# Side-chain requirements of a minibinder against thymidine kinase

The minibinder covered a surface of thymidine kinase from Eubacteriales formed by a helix, the neighbouring strands and adjoining loops, where hydrophobic side chains lay among lysines and arginines. All structures and binding effects described here were inferred by computation rather than observed.

Target sequence: MAKLYFKYGVMGSSKTAQALITKFNYEERGMKVWLIKPQIDSRDGEGIIKSRIGLSSKAYVLHFKENVYDTYKELSEPVDVIIVDECQFMSEDQVNQLSMIVIDYKIPVLCFGLRTDFRTKMFPGSKRLLEIADSITEIKTICSCGKKATVNVRMDENGKIITEGEQILIGGNDRYTPMCYQCFIEGQKNQSKNNFKFLE

Starting binder sequence: QRKRRRSADELFERMEGNDDAIELLEALIEARRGSPESLREIMRALKSRPLSSSIKSILLSVVDRMQKRLRRRNQ

Here is the predicted structure of the unmutated complex.
Amino acid sequence: MAKLYFKYGVMGSSKTAQALITKFNYEERGMKVWLIKPQIDSRDGEGIIKSRIGLSSKAYVLHFKENVYDTYKELSEPVDVIIVDECQFMSEDQVNQLSMIVIDYKIPVLCFGLRTDFRTKMFPGSKRLLEIADSITEIKTICSCGKKATVNVRMDENGKIITEGEQILIGGNDRYTPMCYQCFIEGQKNQSKNNFKFLE
Amino acid sequence: QRKRRRSADELFERMEGNDDAIELLEALIEARRGSPESLREIMRALKSRPLSSSIKSILLSVVDRMQKRLRRRNQ
Repeated sequence: MAKLYFKYGVMGSSKTAQALITKFNYEERGMKVWLIKPQIDSRDGEGIIKSRIGLSSKAYVLHFKENVYDTYKELSEPVDVIIVDECQFMSEDQVNQLSMIVIDYKIPVLCFGLRTDFRTKMFPGSKRLLEIADSITEIKTICSCGKKATVNVRMDENGKIITEGEQILIGGNDRYTPMCYQCFIEGQKNQSKNNFKFLE
Repeated sequence: QRKRRRSADELFERMEGNDDAIELLEALIEARRGSPESLREIMRALKSRPLSSSIKSILLSVVDRMQKRLRRRNQ
């Protein structure tokens, strides 16, 4: 039975490399892969997915409001599997449409992405995938303290933890560090303690 | 047709269960931040671990490309 899969990890994890290796593994066996990347802004016209280890592939850029079920039906050739990178940026509707492709056409859909942003809030695509995916797997990354990293911590140039702002960052690891939740909280407390030390 | 679709799920699930492939992939991510010595250790592990020939070939090509980039940076 074909399944909807969600694999999530923090920034800097192997998620995109795993997506690309999975695609190449299918293609070596003669299977056809439809690789999708959600569009992040209207000027994002060319789709290339590139891993941190140098693997890359051309991807279909899924427009913000595009109905992926309808697009699937218009494909000139059938595919054996659908892979979505950056799946956190999908809408709830697009996740539902992918689930209907799995159900109606018996084609597995493999979604790779983040779970939460730097504020520890879920992205819309990730929230819906956690609600309905048949298989959910965490790609484990280690915090500097040795515990499992679960937070995509944004830092400014001075190393200060940023916890507010728009959910606007797409891709890239610049100024992001994976941490466990305890280190994330303790890092914030240490920033507050330093501020109060000047008043003593 | 249906066999092909089931084979796609089975292939993915078998890859997810291959701890050696995932461990080596994570080591490659870290080696991008590290040294030529890290890449040599990963190369030795690729030769000795029981990986499928297709996954081994893909990972070896990645190591080769990373080694070439490191040489260009040091020039």

In the starting model, binder helix 1 lay across target Y5, T22, Y26 and L110. Helix 2 covered target S14, Q18, I21 and the loop carrying R52 and I53, while helix 4 reached target F24 and L55. Each round edited the incumbent, the best design so far, and was judged against it.

## Round 1: I22F and L25D

Adding I22F and L25D was predicted to weaken binding, and the starting design remained the incumbent. Binder L25 had rested against target S14, A17, Q18 and I21, whereas binder I22 had only grazed Q18. The variant could not be placed reliably. Burying a carboxylate in place of leucine was a plausible cost, although the phenylalanine may have contributed.

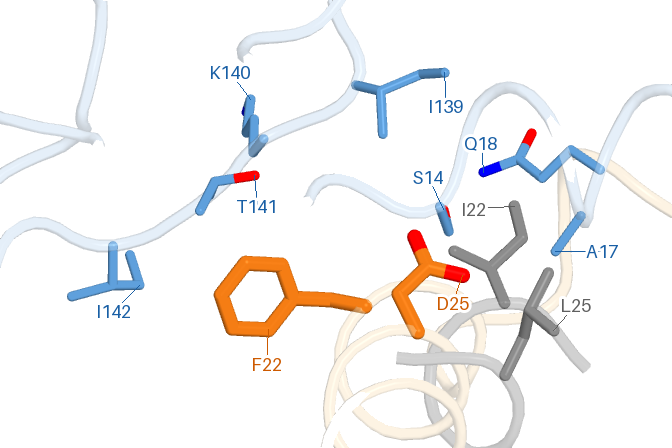
L25D and I22F overlaid on the earlier pose near target S14, A17 and Q18, with old side chains gray, new ones orange and target residues blue. These views use one predicted model apiece and draw its polar contacts as dashes; the text follows the consensus of the predictions, so the two can differ.

## Round 2: R4Y and E13K

R4Y with E13K amounted to a large predicted setback, and both were discarded. Binder R4 had lacked a stable partner, but E13 had formed a salt bridge with target K3 and a hydrogen bond with target Y5. No dependable complex emerged, possibly because the charge reversal set one lysine against another.

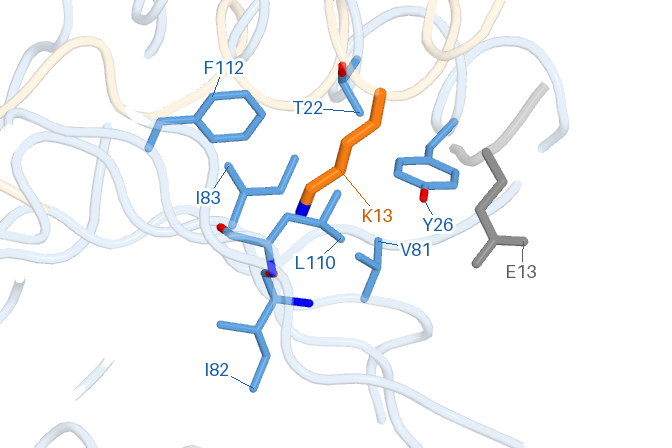
E13K overlaid on the earlier pose, with target T22, Y26, L110 and F112.

## Round 3: A8P and I29H

Following A8P and I29H, the binder was expected to bind more strongly and became the incumbent. Binder P8 kept alanine's backbone hydrogen bond to target Y26 and its packing against Y26 and P108, while also reaching target M31 and D80. Proline is often tolerated at the start of a helix, where its ring can offer extra nonpolar surface.

Binder H29 preserved contact with target S14 and I53 and added a hydrogen bond to the backbone of target S13, which an isoleucine side chain cannot make. Elsewhere, binder E16 gained a salt bridge with target K7. Either edit could have supplied the benefit.

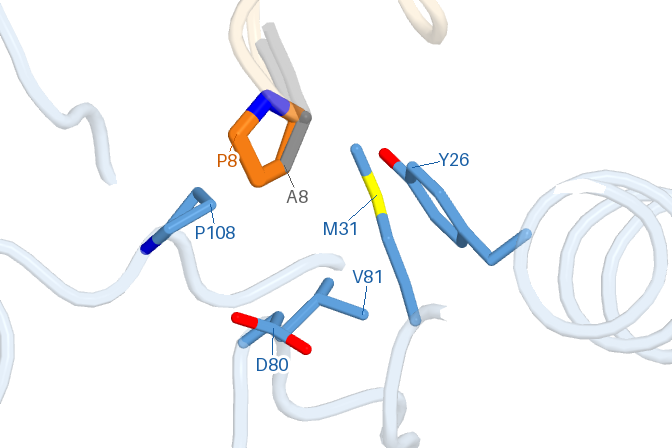
A8P beside target Y26, M31, D80 and P108.

## Round 4: E26Q and I58Y

Modelling suggested that, upon E26Q and I58Y, the binder lost affinity, so neither was kept. Binder position 26 exchanged a hydrogen bond with target Q18 for one with the backbone of target K140. Binder Y58 retained target F24 and L55 and added I21, but nearby binder I55 lost contact with target N25. The bulkier ring may have disturbed helix 4, or the glutamate's charge may have mattered.

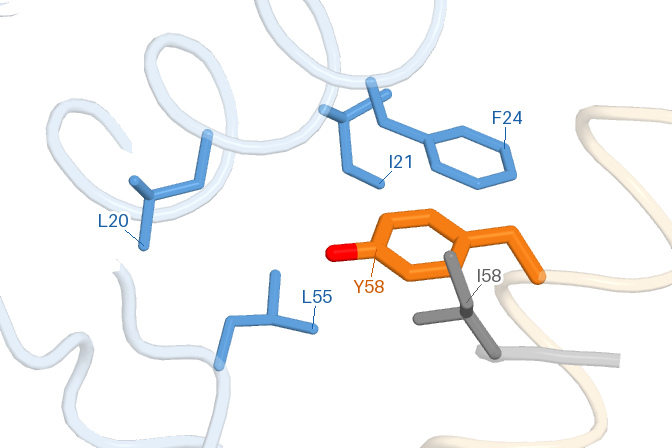
I58Y beside target I21, F24 and L55.

## Round 5: D9L, R32I and R65H

The variant carrying D9L, R32I and R65H was computed to be a far worse binder and was set aside. Binder D9 had hydrogen-bonded to target Y5 and the backbone of target K3, a role leucine cannot fill. Binder R32 had lain against target R52, and binder R65 had only brushed target I53 and G54. Loss of the aspartate's bonds was a likely cause, although the variant's placement was too uncertain to show this.

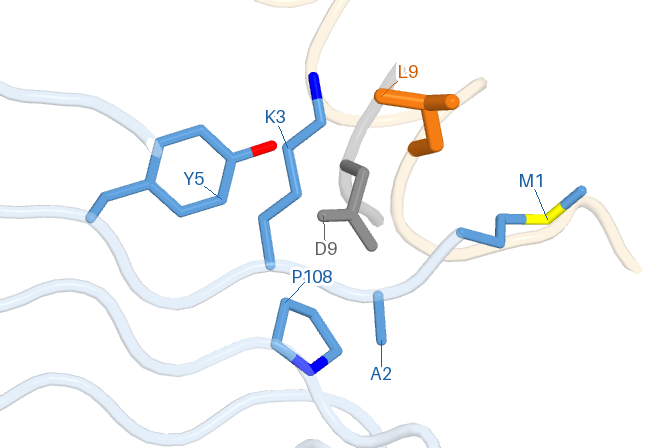
D9L overlaid on the earlier pose near target A2, K3, Y5 and P108.

## Round 6: L11V, I22R and S54P

Introducing L11V, I22R and S54P was predicted to tighten binding, and all three were carried forward. Binder V11 met target Y26, R29 and M31, as leucine had. Binder R22 gave up isoleucine's contact with target Q18, and binder P54 rested against target E28 where serine had made a hydrogen bond. These contacts did not readily explain the gain, though valine may have fitted more comfortably or proline may have steadied helix 4.

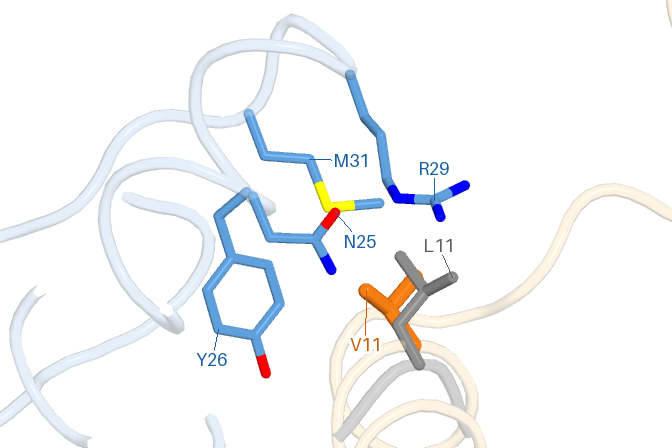
L11V beside target Y26, R29 and M31.

## Round 7: V11L and E26Q

The modelled result of V11L with E26Q was a setback, and the incumbent stood. Binder position 11 still touched target Y26, R29 and M31, and binder Q26 kept glutamate's hydrogen bond to target S14, so the contacts offered little explanation. A preference for valine would agree with round 6, and a preference for glutamate with round 4, but the two could not be separated.

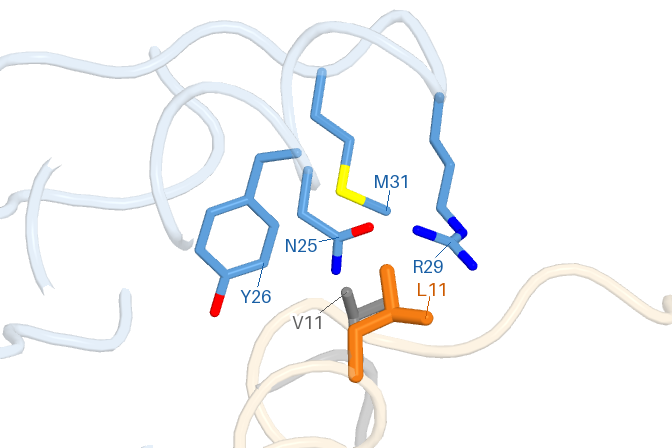
V11L beside target Y26, R29 and M31.

## Round 8: L25F and P54D

After L25F and P54D, the binder was expected to bind far more weakly, and the pair was dropped. Binder F25 kept leucine's contacts with target Q18 and I21 but lost S14. Binder D54 replaced proline's packing against target E28 with a salt bridge to target R29. Exposed salt bridges often yield little, and this one may have been outweighed by a poorly fitting aromatic ring or the loss of proline.

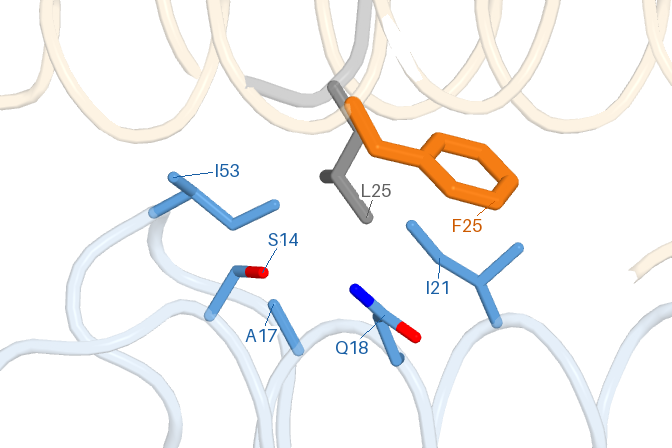
L25F among target S14, A17, Q18 and I21.

## Round 9: L28A, I58L and V62L

Modelling indicated that L28A, I58L and V62L together cost much affinity, and none was retained. Binder position 28 still only skimmed target I53. Binder L58 kept target F24 but traded L55 for I21, and binder L62 met target I53 and L55 as valine had. The hydrogen bond from binder E26 to target S14 disappeared. Since the edited positions stayed nonpolar, shape was the likelier issue: β-branched residues may have seated helix 4 better, or alanine may have loosened the binder's own packing.

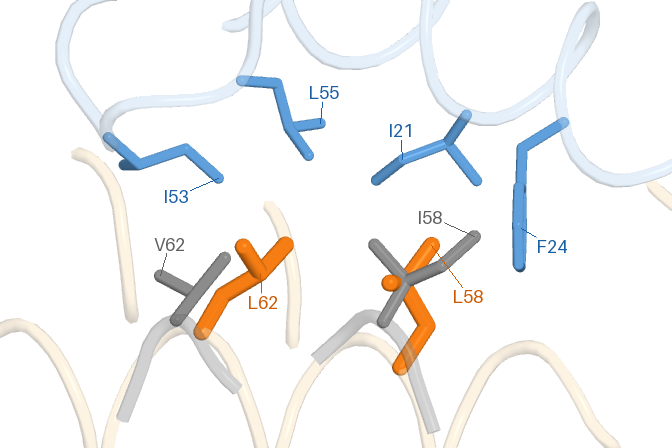
I58L and V62L beside target I21, F24, I53 and L55.

## Round 10: F12Y and L25H

F12Y and L25H gave a design predicted to bind far worse, leaving the incumbent unchanged. Binder F12 had occupied a largely hydrophobic patch of target Y5, T22, L110 and F112, while binder L25 had covered target S14, Q18 and I21. No trustworthy arrangement was found for the variant. Both edits introduced polar groups, which may have had to shed water without finding hydrogen-bond partners.

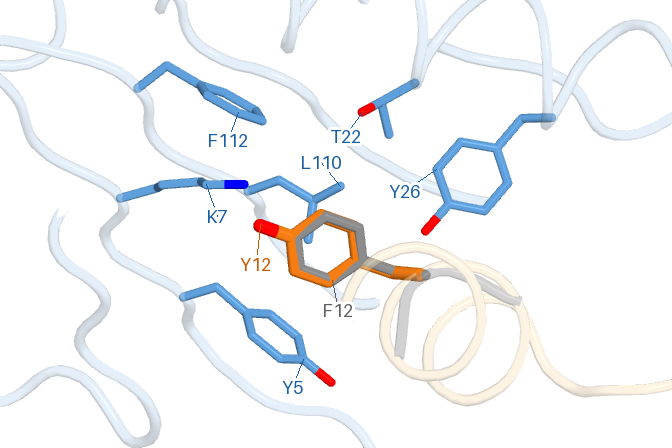
F12Y among target Y5, T22, L110 and F112.

## Round 11: E16R, E26D and R32Q

Adding E16R, E26D and R32Q was expected to make binding much weaker, and the set was rejected. Binder E16 had formed a salt bridge with target K7, which arginine would tend to repel. Binder E26 had hydrogen-bonded to target S14, perhaps beyond the shorter aspartate's reach. Removing binder R32 should have eased repulsion from target R52, making the other edits likelier causes, though the new contacts could not be established.

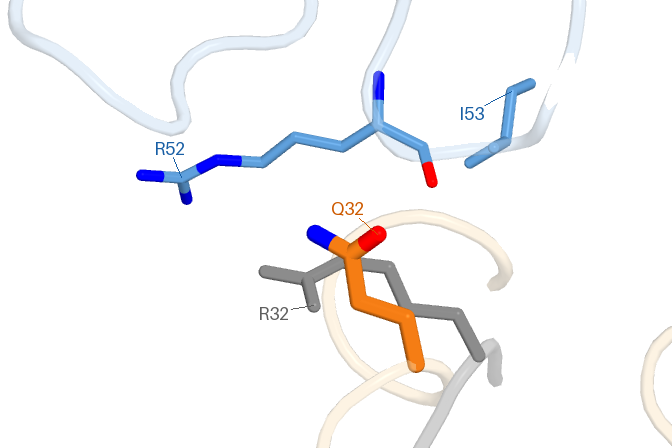
R32Q beside target R52 and I53.

## Round 12: F12E and L25S

F12E with L25S represented a severe computed setback and was not adopted. The variant had no well-defined position on the target. Glutamate presumably brought charge into the patch around target L110 and F112 that phenylalanine had filled, while serine offered little to replace leucine's packing against target Q18 and I21.

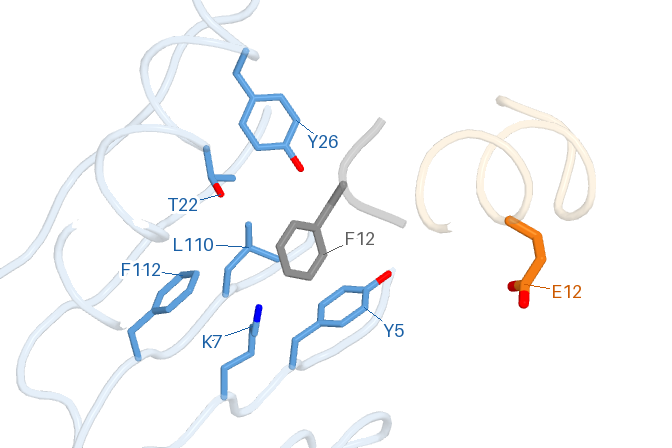
F12E overlaid on the earlier pose near target Y5, T22, L110 and F112.

## Round 13: F12L, L28Q and V62I

Following F12L, L28Q and V62I, predicted binding was far weaker, and the incumbent was kept. Binder L12 retained target Y5 and L110 but lost T22 and F112. Neither binder Q28 nor I62 held a lasting contact, although V62 had touched target I53 and L55. The binder shifted, and its D9 lost the hydrogen bond to the backbone of target K3. Hydrophobicity alone may therefore have been insufficient at position 12, though the other edits could also have driven the movement.

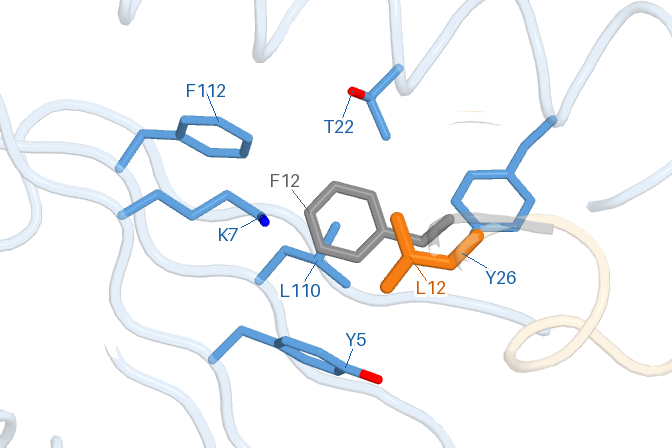
F12L among target Y5, T22, L110 and F112.

## Round 14: D9S, F12H and R65W

Modelling suggested a large loss of affinity upon D9S, F12H and R65W, which were discarded. The binding geometry remained unresolved. Serine probably could not reproduce the bonds from binder D9 to target K3 and Y5, and histidine offered a smaller, more polar ring to the patch around target L110. Binder R65 had only grazed target I53, G54 and L55, but tryptophan's bulk may also have interfered.

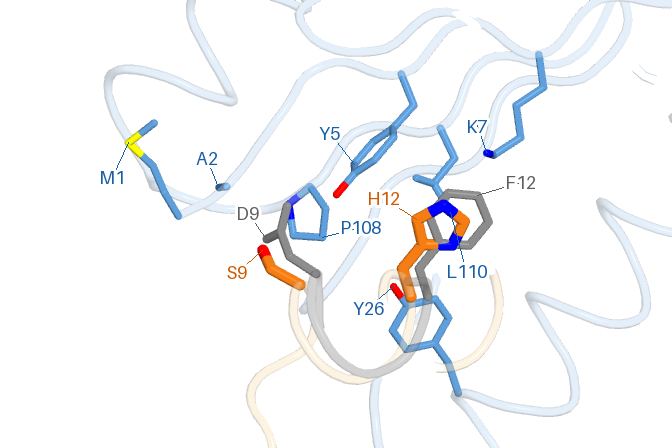
F12H and D9S near target A2, Y5, P108 and L110.

## Round 15: D19E and R32P

D19E and R32P yielded what was predicted to be a better binder, which became the incumbent. Binder position 19 had no consistent target contact before or after. Binder R32 had held its positive charge close to target R52, whereas proline only brushed that residue. Target R52 now formed hydrogen bonds with binder H29 and a salt bridge with binder E30.

Replacing repulsion with attraction plausibly outweighed both proline's usual cost within a helix and the lost contacts of binder F12 and I58 with target F112 and L55, respectively. Neither edit was tested alone, however.

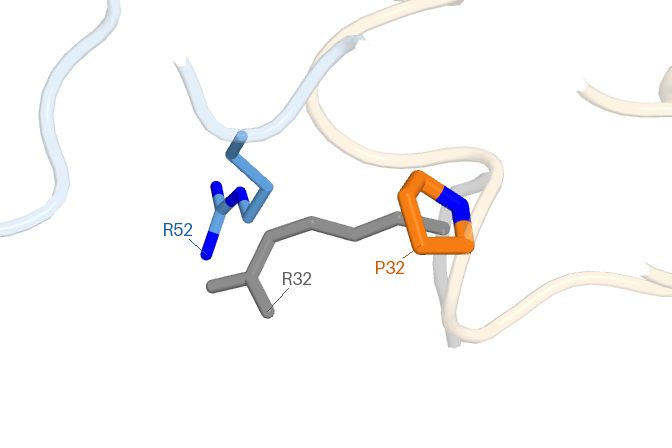
R32P beside target R52.

## The resulting design and its interface

The best design came from round 15 and carried A8P, L11V, D19E, I22R, I29H, R32P and S54P. It was predicted to bind far better than the starting design, with a confidently modelled interface.

Final binder sequence: QRKRRRSPDEVFERMEGNEDARELLEALHEAPRGSPESLREIMRALKSRPLSSPIKSILLSVVDRMQKRLRRRNQ

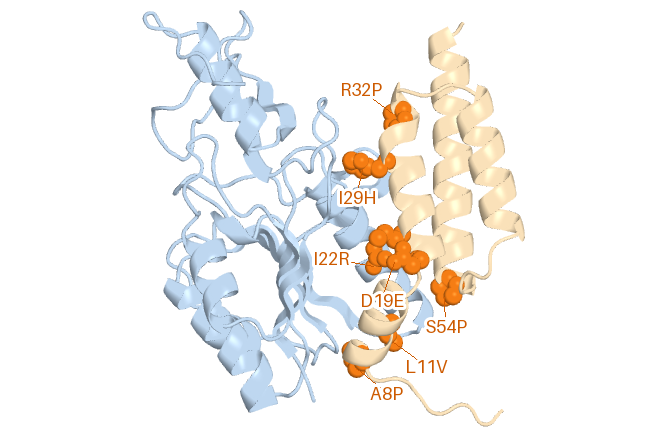
The final complex, with the target pale blue, the binder pale orange and side chains differing from the start as orange spheres.

Because edits always came in groups, preferences at single positions remained inferences. On helix 1, the predictions favoured phenylalanine at binder position 12, against target Y5, T22 and L110, and compact nonpolar residues, P8 and V11, around target Y26. They also favoured acidic side chains at binder positions 9, 13 and 16, facing target K3, Y5 and K7.

On helix 2, they favoured binder L25 against target Q18 and I21, binder E26 bonded to target S14, and binder H29 bridging target S13 and R52. That arginine appeared best served by an acid at binder position 30 and no positive charge at 32. On helix 4, the preferred arrangement placed binder P54 against target E28, binder I58 against target F24, and binder V62 against target I53 and L55.

The predictions disfavoured designs that set positive charge opposite the target's lysines, replaced binder D9 or E26, or put polar groups at binder positions 12 and 25. Even hydrophobic replacements at 12, 25, 58 and 62 occurred only in designs modelled as weaker, suggesting that this surface selected for side-chain shape as well as hydrophobicity.